Engineer: A phenylalanine at the end of a target helix sits where both chains of our antibody Fv meet. The target is a bacterial DUF5615 domain-containing protein.

Target sequence: MRYLIDAQLPYMLAEVLKSKGYVVIYTDDLPEKDETSDTFIRQVSMRENRIVITKDSDFLDSYLLFGQPPRLLLVTTGNIKNRQLLDLFRNNIAMIDELFLVHAFIELTNNDYIVHE

Starting design: VH: EVQLVQSGAEVKKPGASVKVSCKASGYTGTYLVIHWVRQAPGQGLEWIGGIIPERGTTKYRQKFQGRVTMTADTSTSTVYMELSSLRSEDTAVYYCARLRIYFRGYYLIALLDVWGQGTLVTVSS VL: DVQVTQSPSSLSASVGDRVTITCRSSQSSLSSRLRRKVSWYLHKPGKAPQLLIYEASTRASGVPDRFSGSGSGTDFTLTISSLQPEDFATYYCMQITSEQFTFGQGTKVEIK

Modelled complex:
């Protein structure tokens, strides 16, 4: 799967996913860098069919109202250490990536993941 | 089976407001998402906006920004659309419709699959 | 803003006729994915609109085989292969773009 990571998540998450063979863009790697708008992120996700990984529930609202982004991984872990966050992804991303073959909205919590319809 | 039942017809004078209700029944799932669409006499369908009742989030077409307010009562599964500063061109049948989003064959599908019966709003002097 | 143009605006036809309705979008830069966002609705006087076709070509549940959709890029069609009495209605295409829903202006199919 192809992913787009919102800049509110650590840049090292992009490196973790790339090391596992996934195609990943981090928003600071886009032309507007740290000023990249949510609208532009949604446009890129739609154009390139990318799964948006974000903590920002504004993306949940756009997904629910319009189906934009086309797939959403919402991170609701709160303020945890980057190591804990990276370990959650290391342990769960293979399963989550497989689930995105047939699901469009998945939530990652501190303990596990929730598959939404 | 999901059903949407709307409030009855309304007659209003220019400058007044109207509030149309849309009650959902038979719904199961995490989020109900309702969009509002109208049809003026002799015209096509026109999208007004949408609401996520569980989250309180609204999004309106630019044309209606500042005149439309959508609200919800989640305890009764009812959404409301209020249109203010009414003009004669606001005479229309107003529909609520449920947005369904699901995934098929690697692609996201979004469609308005269940519609209310419509509410005629007449604005006349 | 994205413009969605249907043609014709109206047509007269007899039972058994083949009817073709077209829908064109001004949004060409997203054309590779546009067919996934195109749906068709049937609307009869005094009734709510009814979903007919989604994904440009997939029939909704209970829709007869005489209805078919096709198209790619920015051009889409709805075809009724043999018009039936219950098919006299107004037909709308709709697309979802840039956080809005855009309907075509509609095509009224009337009895000749």
């Amino acid at each position: 799967m192809r992913y787009l990571i919102d800049a509110q998540l650590p840049y090292m998450l992009a490196e973790v996913l790339k090391s596992k063979g996934y195609v990943v863009i981090y928003t600071d790697d886009l032309p507007e860098k740290d000023e990249t708008s949510d609208t532009f992120i949604r446009q890129v996700s739609m154009r390139e069919n990318r799964i948006v990984i974000t903590k920002d529930s504004d993306f949940l609202d756009s997904y629910l109202l319009f189906g934009q982004p086309p797939r959403l991984l919402l991170v609701t872990t709160g303020n945890i250490k980057n190591r804990q966050l990276l370990d959650l992804f290391r342990n769960n991303i293979a399963m989550i990536d497989e689930l995105f073959l047939v699901h469009a909205f998945i939530e990652l919590t501190n303990n596990d993941y929730i598959v939404h319809e | 089976e999901v059903q949407l039942v709307q409030s009855g017809a309304e007659v209003k004078k220019p400058g007044a407001s109207v509030k149309v209700s849309c009650k959902a029944s038979g719904y199961t799932g995490t989020y109900l998402v309702i969009h509002w669409v109208r049809q003026a006499p002799g015209q096509g369908l026109e999208w007004i906006g949408g609401i996520i009742p569980e989250r309180g989030t609204t999004k309106y077409r630019q044309k209606f920004q500042g005149r439309v307010t959508m609200t919800a009562d989640t305890s009764t599964s009812t959404v409301y659309m209020e249109l203010s500063s009414l003009r004669s061109e606001d005479t229309a049948v107003y529909y609520c419709a449920r947005l369904r989003i699901y995934f098929r064959g690697y692609y996201l599908i979004a469609l308005l699959d269940v519609w209310g019966q419509g509410t005629l709003v007449t604005v006349s002097s | 803003d994205v413009q969605v143009t249907q043609s014709p605006s109206s047509l007269s036809a007899s039972v058994g006729d083949r009817v073709t309705i077209t829908c064109r979008s001004s949004q060409s830069s997203l054309s590779s994915r546009l067919r996934r966002k195109v749906s068709w609705y049937l609307h009869k006087p005094g009734k709510a609109p009814q979903l007919l076709i989604y994904e440009a070509s997939t029939r909704a549940s209970g829709v007869p085989d005489r209805f078919s959709g096709s198209g790619s890029g920015t051009d889409f069609t709805l075809t009724i292969s043999s018009l039936q009495p219950e098919d006299f209605a107004t037909y709308y295409c709709m697309q979802i773009t840039s956080e809005q829903f855009t309907f075509g202006q509609g095509t009224k199919v009337e009895i000749k």

Analyst: That is target F66, next to L64 and L65. Binder residues carry HC or LC, for heavy or light chain, and are numbered sequentially along each. All structures and outcomes here are computed predictions, unverified by measurement.

Engineer: True or false: compared with the starting design, HC I51→W, HC I52→W and LC E99→Q together change binding very little.

Analyst: False; predicted binding deteriorates sharply. HC I51 only grazes the target, but HC I52 rests against target D61, L64 and L65, and LC E99 forms a salt bridge with target R42. The variant has no reliable placement. Crowding or lost charge could be responsible, and the start remains the running best.

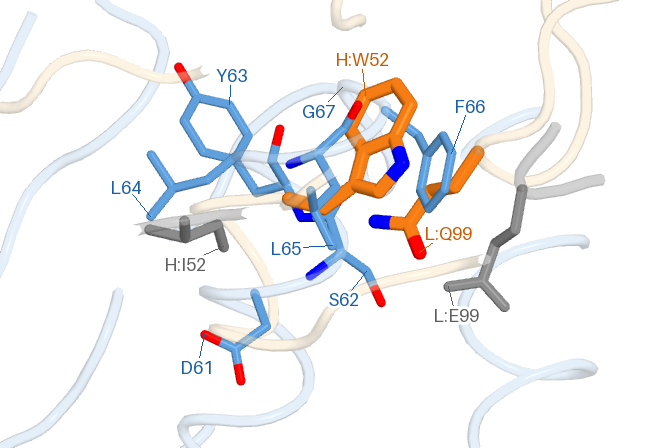
LC E99→Q and HC I52→W overlaid on the earlier pose, with old side chains gray, new ones orange and target D61 through G67 blue. Each close-up shows one of several predicted models, with close polar atoms joined by dashes; some don't hold up in repeat predictions, and the text doesn't count them.

Engineer: If we make LC R33→N, do we lose affinity?

Analyst: No, predicted affinity is kept. This CDR-L1 arginine lies near the like-charged target R2, while asparagine just brushes target M46. Relieving that repulsion seems to matter little, and the mutation is not retained.

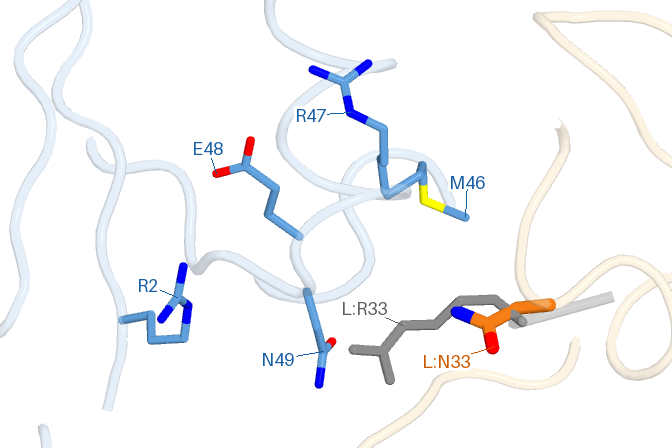
LC R33→N near target R2 and M46.

Engineer: Does HC Y106→L confer improved recognition of the target?

Analyst: No; modelled recognition is unaffected. The CDR-H3 tyrosine touches target M1, N49 and R71, with a backbone hydrogen bond to R71. Leucine merely skims N49, and neighbouring contacts rearrange. The ring looks dispensable, though the running best stands.

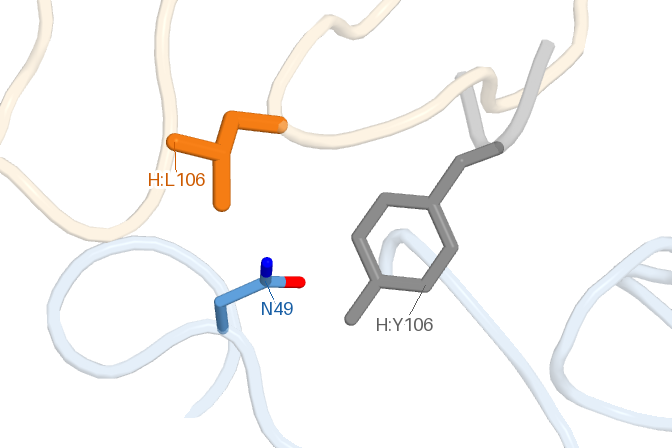
HC Y106→L beside target N49, with the old binder overlaid on the new pose.

Engineer: What verdict would you give HC R55→H?

Analyst: Unfavourable; predicted binding goes far down, so arginine stays. From CDR-H2 it pairs with target D61, hydrogen-bonds to S57 and leans on L60. Histidine, shorter and mostly neutral, probably cannot replace those interactions, and no dependable pose emerges.

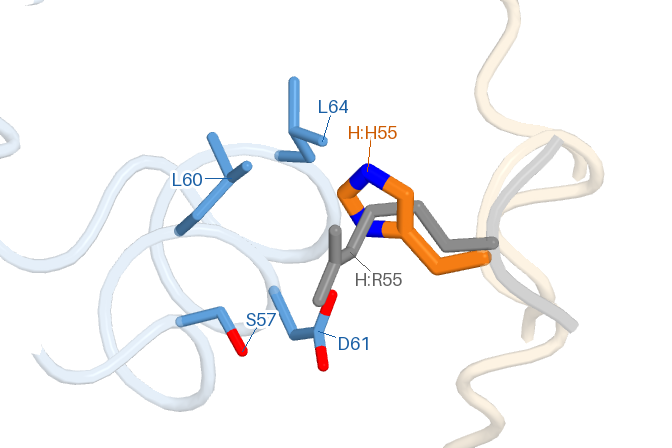
HC R55→H overlaid on the earlier pose, with target S57, L60 and D61.

Engineer: Would HC R55→L, LC E99→T and LC F101→M leave the antibody binding any differently?

Analyst: Yes, much more weakly in the prediction, so they are dropped. They remove the charged partners of target D61 and R42, plus a ring against F66. The bound arrangement is uncertain, and any of these losses could contribute.

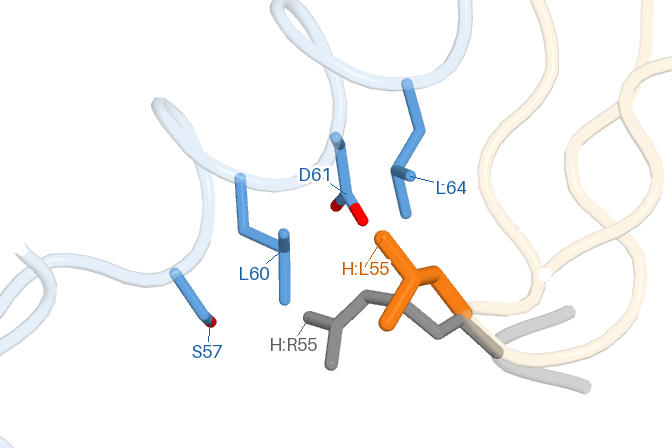
HC R55→L overlaid on the earlier pose, near target L60 and D61.

Engineer: True or false: compared with the running best, LC S98→D changes binding very little.

Analyst: False; predicted binding improves. The CDR-L3 serine hardly reaches target Q68, whereas aspartate hydrogen-bonds to target T39 and forms a salt bridge with R42. Extra negative charge beside LC E99 plausibly suits that arginine. This becomes the running best.

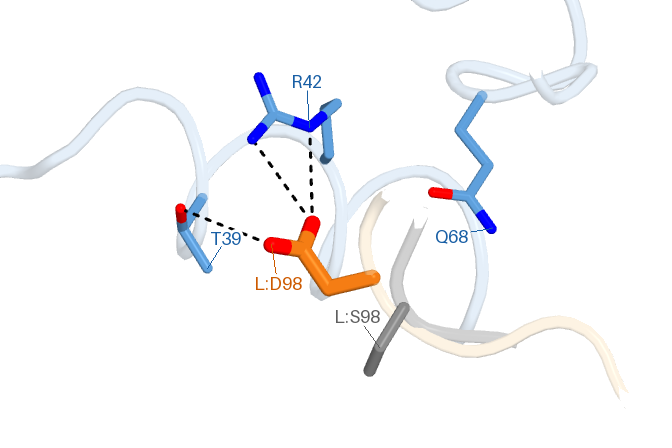
LC S98→D with target T39, R42 and Q68.

Engineer: If we make LC L30→Y, do we lose affinity?

Analyst: No, affinity is expected to hold. Neither residue makes lasting target contact from CDR-L1. Meanwhile LC D98 trades target T39 and R42 for a hydrogen bond to Q43, suggesting that its partners can vary. Leucine stays.

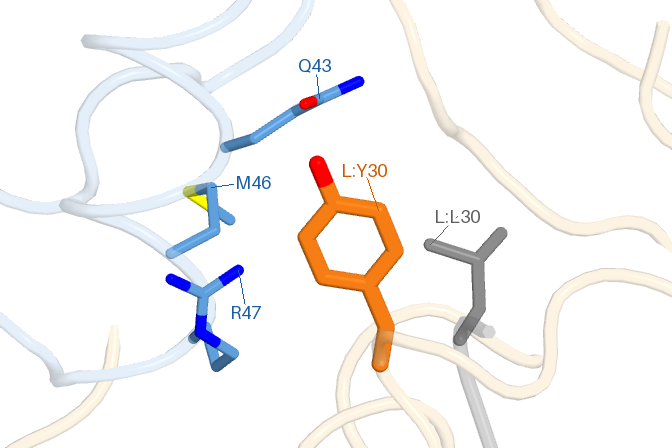
LC L30→Y with target Q43, M46 and R47.

Engineer: Does HC I52→H improve recognition?

Analyst: No, computed recognition worsens greatly, with no trustworthy pose. Isoleucine in CDR-H2 covers target L64 and L65, and a polar ring probably fits that greasy surface poorly. The running best is unchanged.

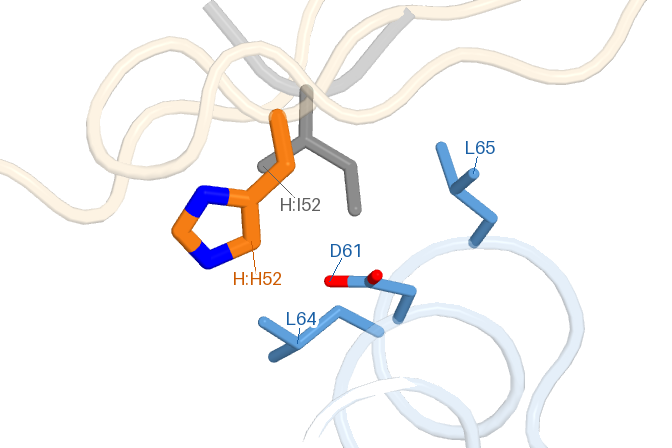
HC I52→H with target D61, L64 and L65.

Engineer: What is your verdict on HC G50→F, HC Y107→H and LC E99→F?

Analyst: Unfavourable; predicted binding falls steeply, and the step is discarded. HC G50 lies just beside target L65, HC Y107 contacts target N49, and LC E99 bonds to target R42, S62 and Q68. Added bulk and lost charge are both suspects, but with combined mutations and no settled structure, neither can be singled out.

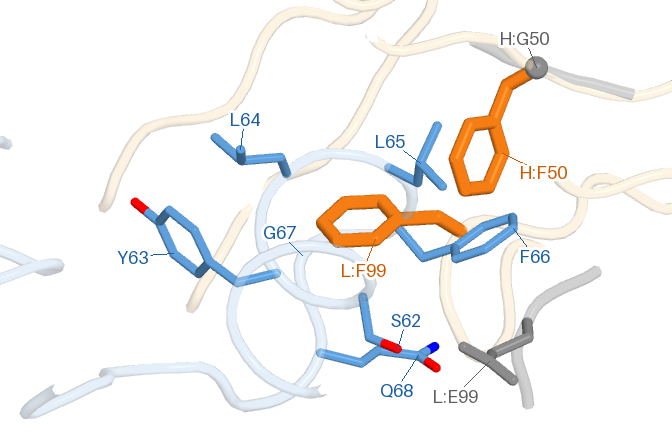
LC E99→F and HC G50→F overlaid on the earlier pose, along target S62 through Q68.

Engineer: Would HC H35→G make it bind any differently?

Analyst: Yes, more weakly, as modelled. This CDR-H1 histidine hydrogen-bonds to the backbone of target L65 and nestles against L65 and F66. Glycine keeps none of that, the pose shifts, and HC W47 leaves target F66. Histidine appears to position the binder, and it stays.

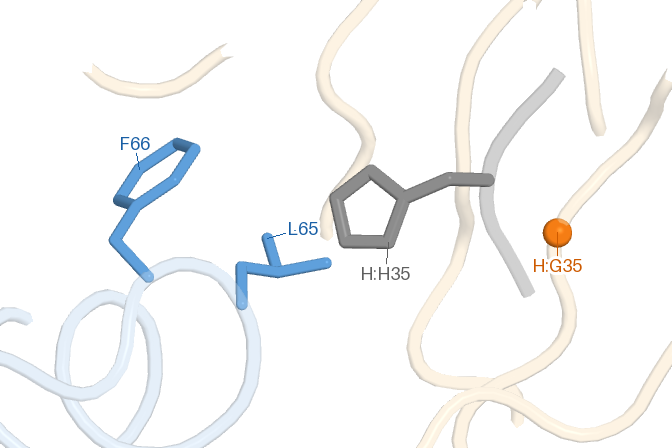
HC H35→G with target L65 and F66.

Engineer: True or false: HC T57→S, HC I101→L and LC Q100→E change binding very little.

Analyst: False; binding is predicted to improve, and all three join the running best. Before and after, HC position 57 hydrogen-bonds to target D61, HC 101 lies against target Y63 and L64, and LC 100 grazes target F66. The contacts do not explain the gain.

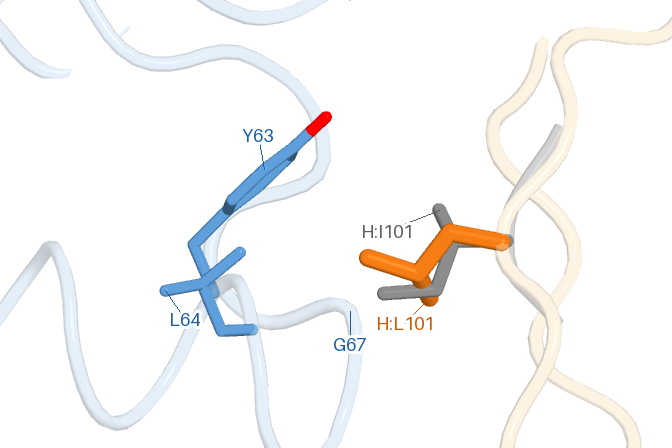
HC I101→L with target Y63, L64 and G67.

Engineer: If we make LC S31→G, LC I96→L and LC D98→S, do we lose affinity?

Analyst: No, computed affinity is kept. LC position 31 stays out of steady contact. LC S98 gives up the bonds to target T39 and R42, while LC L96 sits more fully against target F66, possibly compensating. None is carried forward.

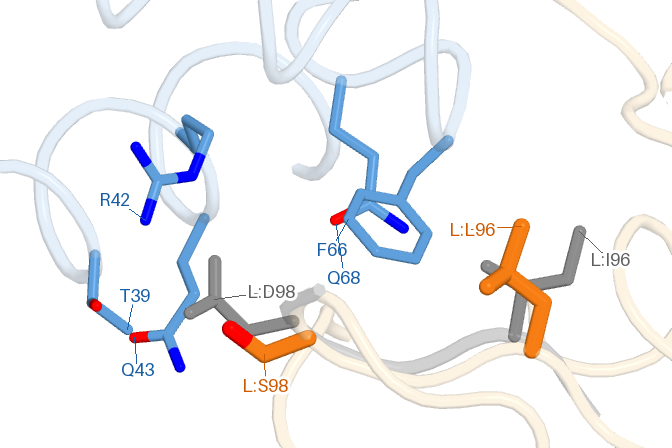
LC D98→S and LC I96→L with target T39, R42 and F66.

Engineer: Do HC Y106→G, LC L30→Y and LC E99→D confer improved recognition?

Analyst: No; predicted recognition is about the same, so the running best holds. HC G106 keeps a backbone hydrogen bond to target N49, and LC Y30 makes only glancing contact. LC D99 loses the bonds to target S62 and Q68 but still pairs with R42, although LC D98 no longer does. Charge may matter more than length at LC 99.

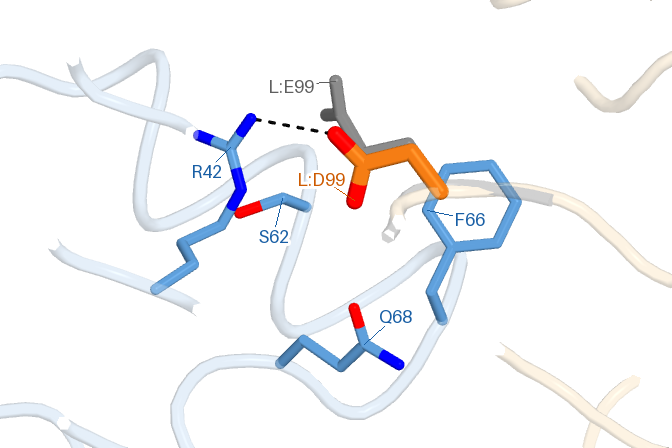
LC E99→D with target R42, S62, F66 and Q68.

Engineer: What verdict would you give HC H35→I?

Analyst: Unfavourable; modelled binding drops heavily, and histidine is retained. Isoleucine makes no lasting target contact and, like glycine, has no side-chain hydrogen bond to offer target L65. Hydrophobicity alone seems insufficient here.

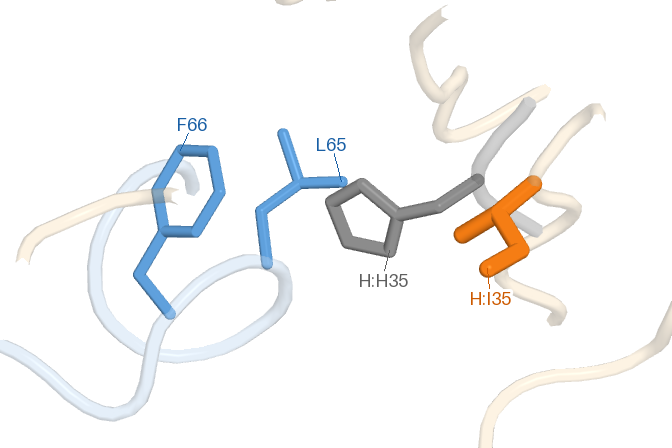
HC H35→I with target L65 and F66.

Engineer: Which design comes out best?

Analyst: The one carrying HC T57→S, HC I101→L, LC S98→D and LC Q100→E, predicted to bind better than the start: VH: EVQLVQSGAEVKKPGASVKVSCKASGYTGTYLVIHWVRQAPGQGLEWIGGIIPERGSTKYRQKFQGRVTMTADTSTSTVYMELSSLRSEDTAVYYCARLRLYFRGYYLIALLDVWGQGTLVTVSS VL: DVQVTQSPSSLSASVGDRVTITCRSSQSSLSSRLRRKVSWYLHKPGKAPQLLIYEASTRASGVPDRFSGSGSGTDFTLTISSLQPEDFATYYCMQITDEEFTFGQGTKVEIK

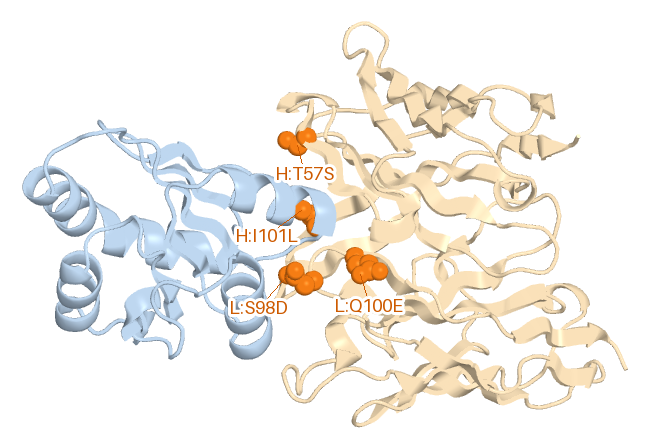
The final complex, with the target pale blue, the binder pale orange and side chains differing from the start as orange spheres.

Engineer: What does this target want from a binder?

Analyst: The predictions favour hydrophobic cover over target Y63 through F66, from HC I52, HC L101, HC W47 and LC F101, with HC H35 bonding to the target backbone. Around that patch they favour complementary charge: HC R55 for target D61, and acids at LC 98 and 99 near target R42. HC 106 and the sampled CDR-L1 positions tolerate change. They disfavour replacing HC H35 or putting histidine at HC 52 or 55. Large rings at HC 50 to 52 and an uncharged LC 99 also look risky, though that evidence comes only from combined mutations.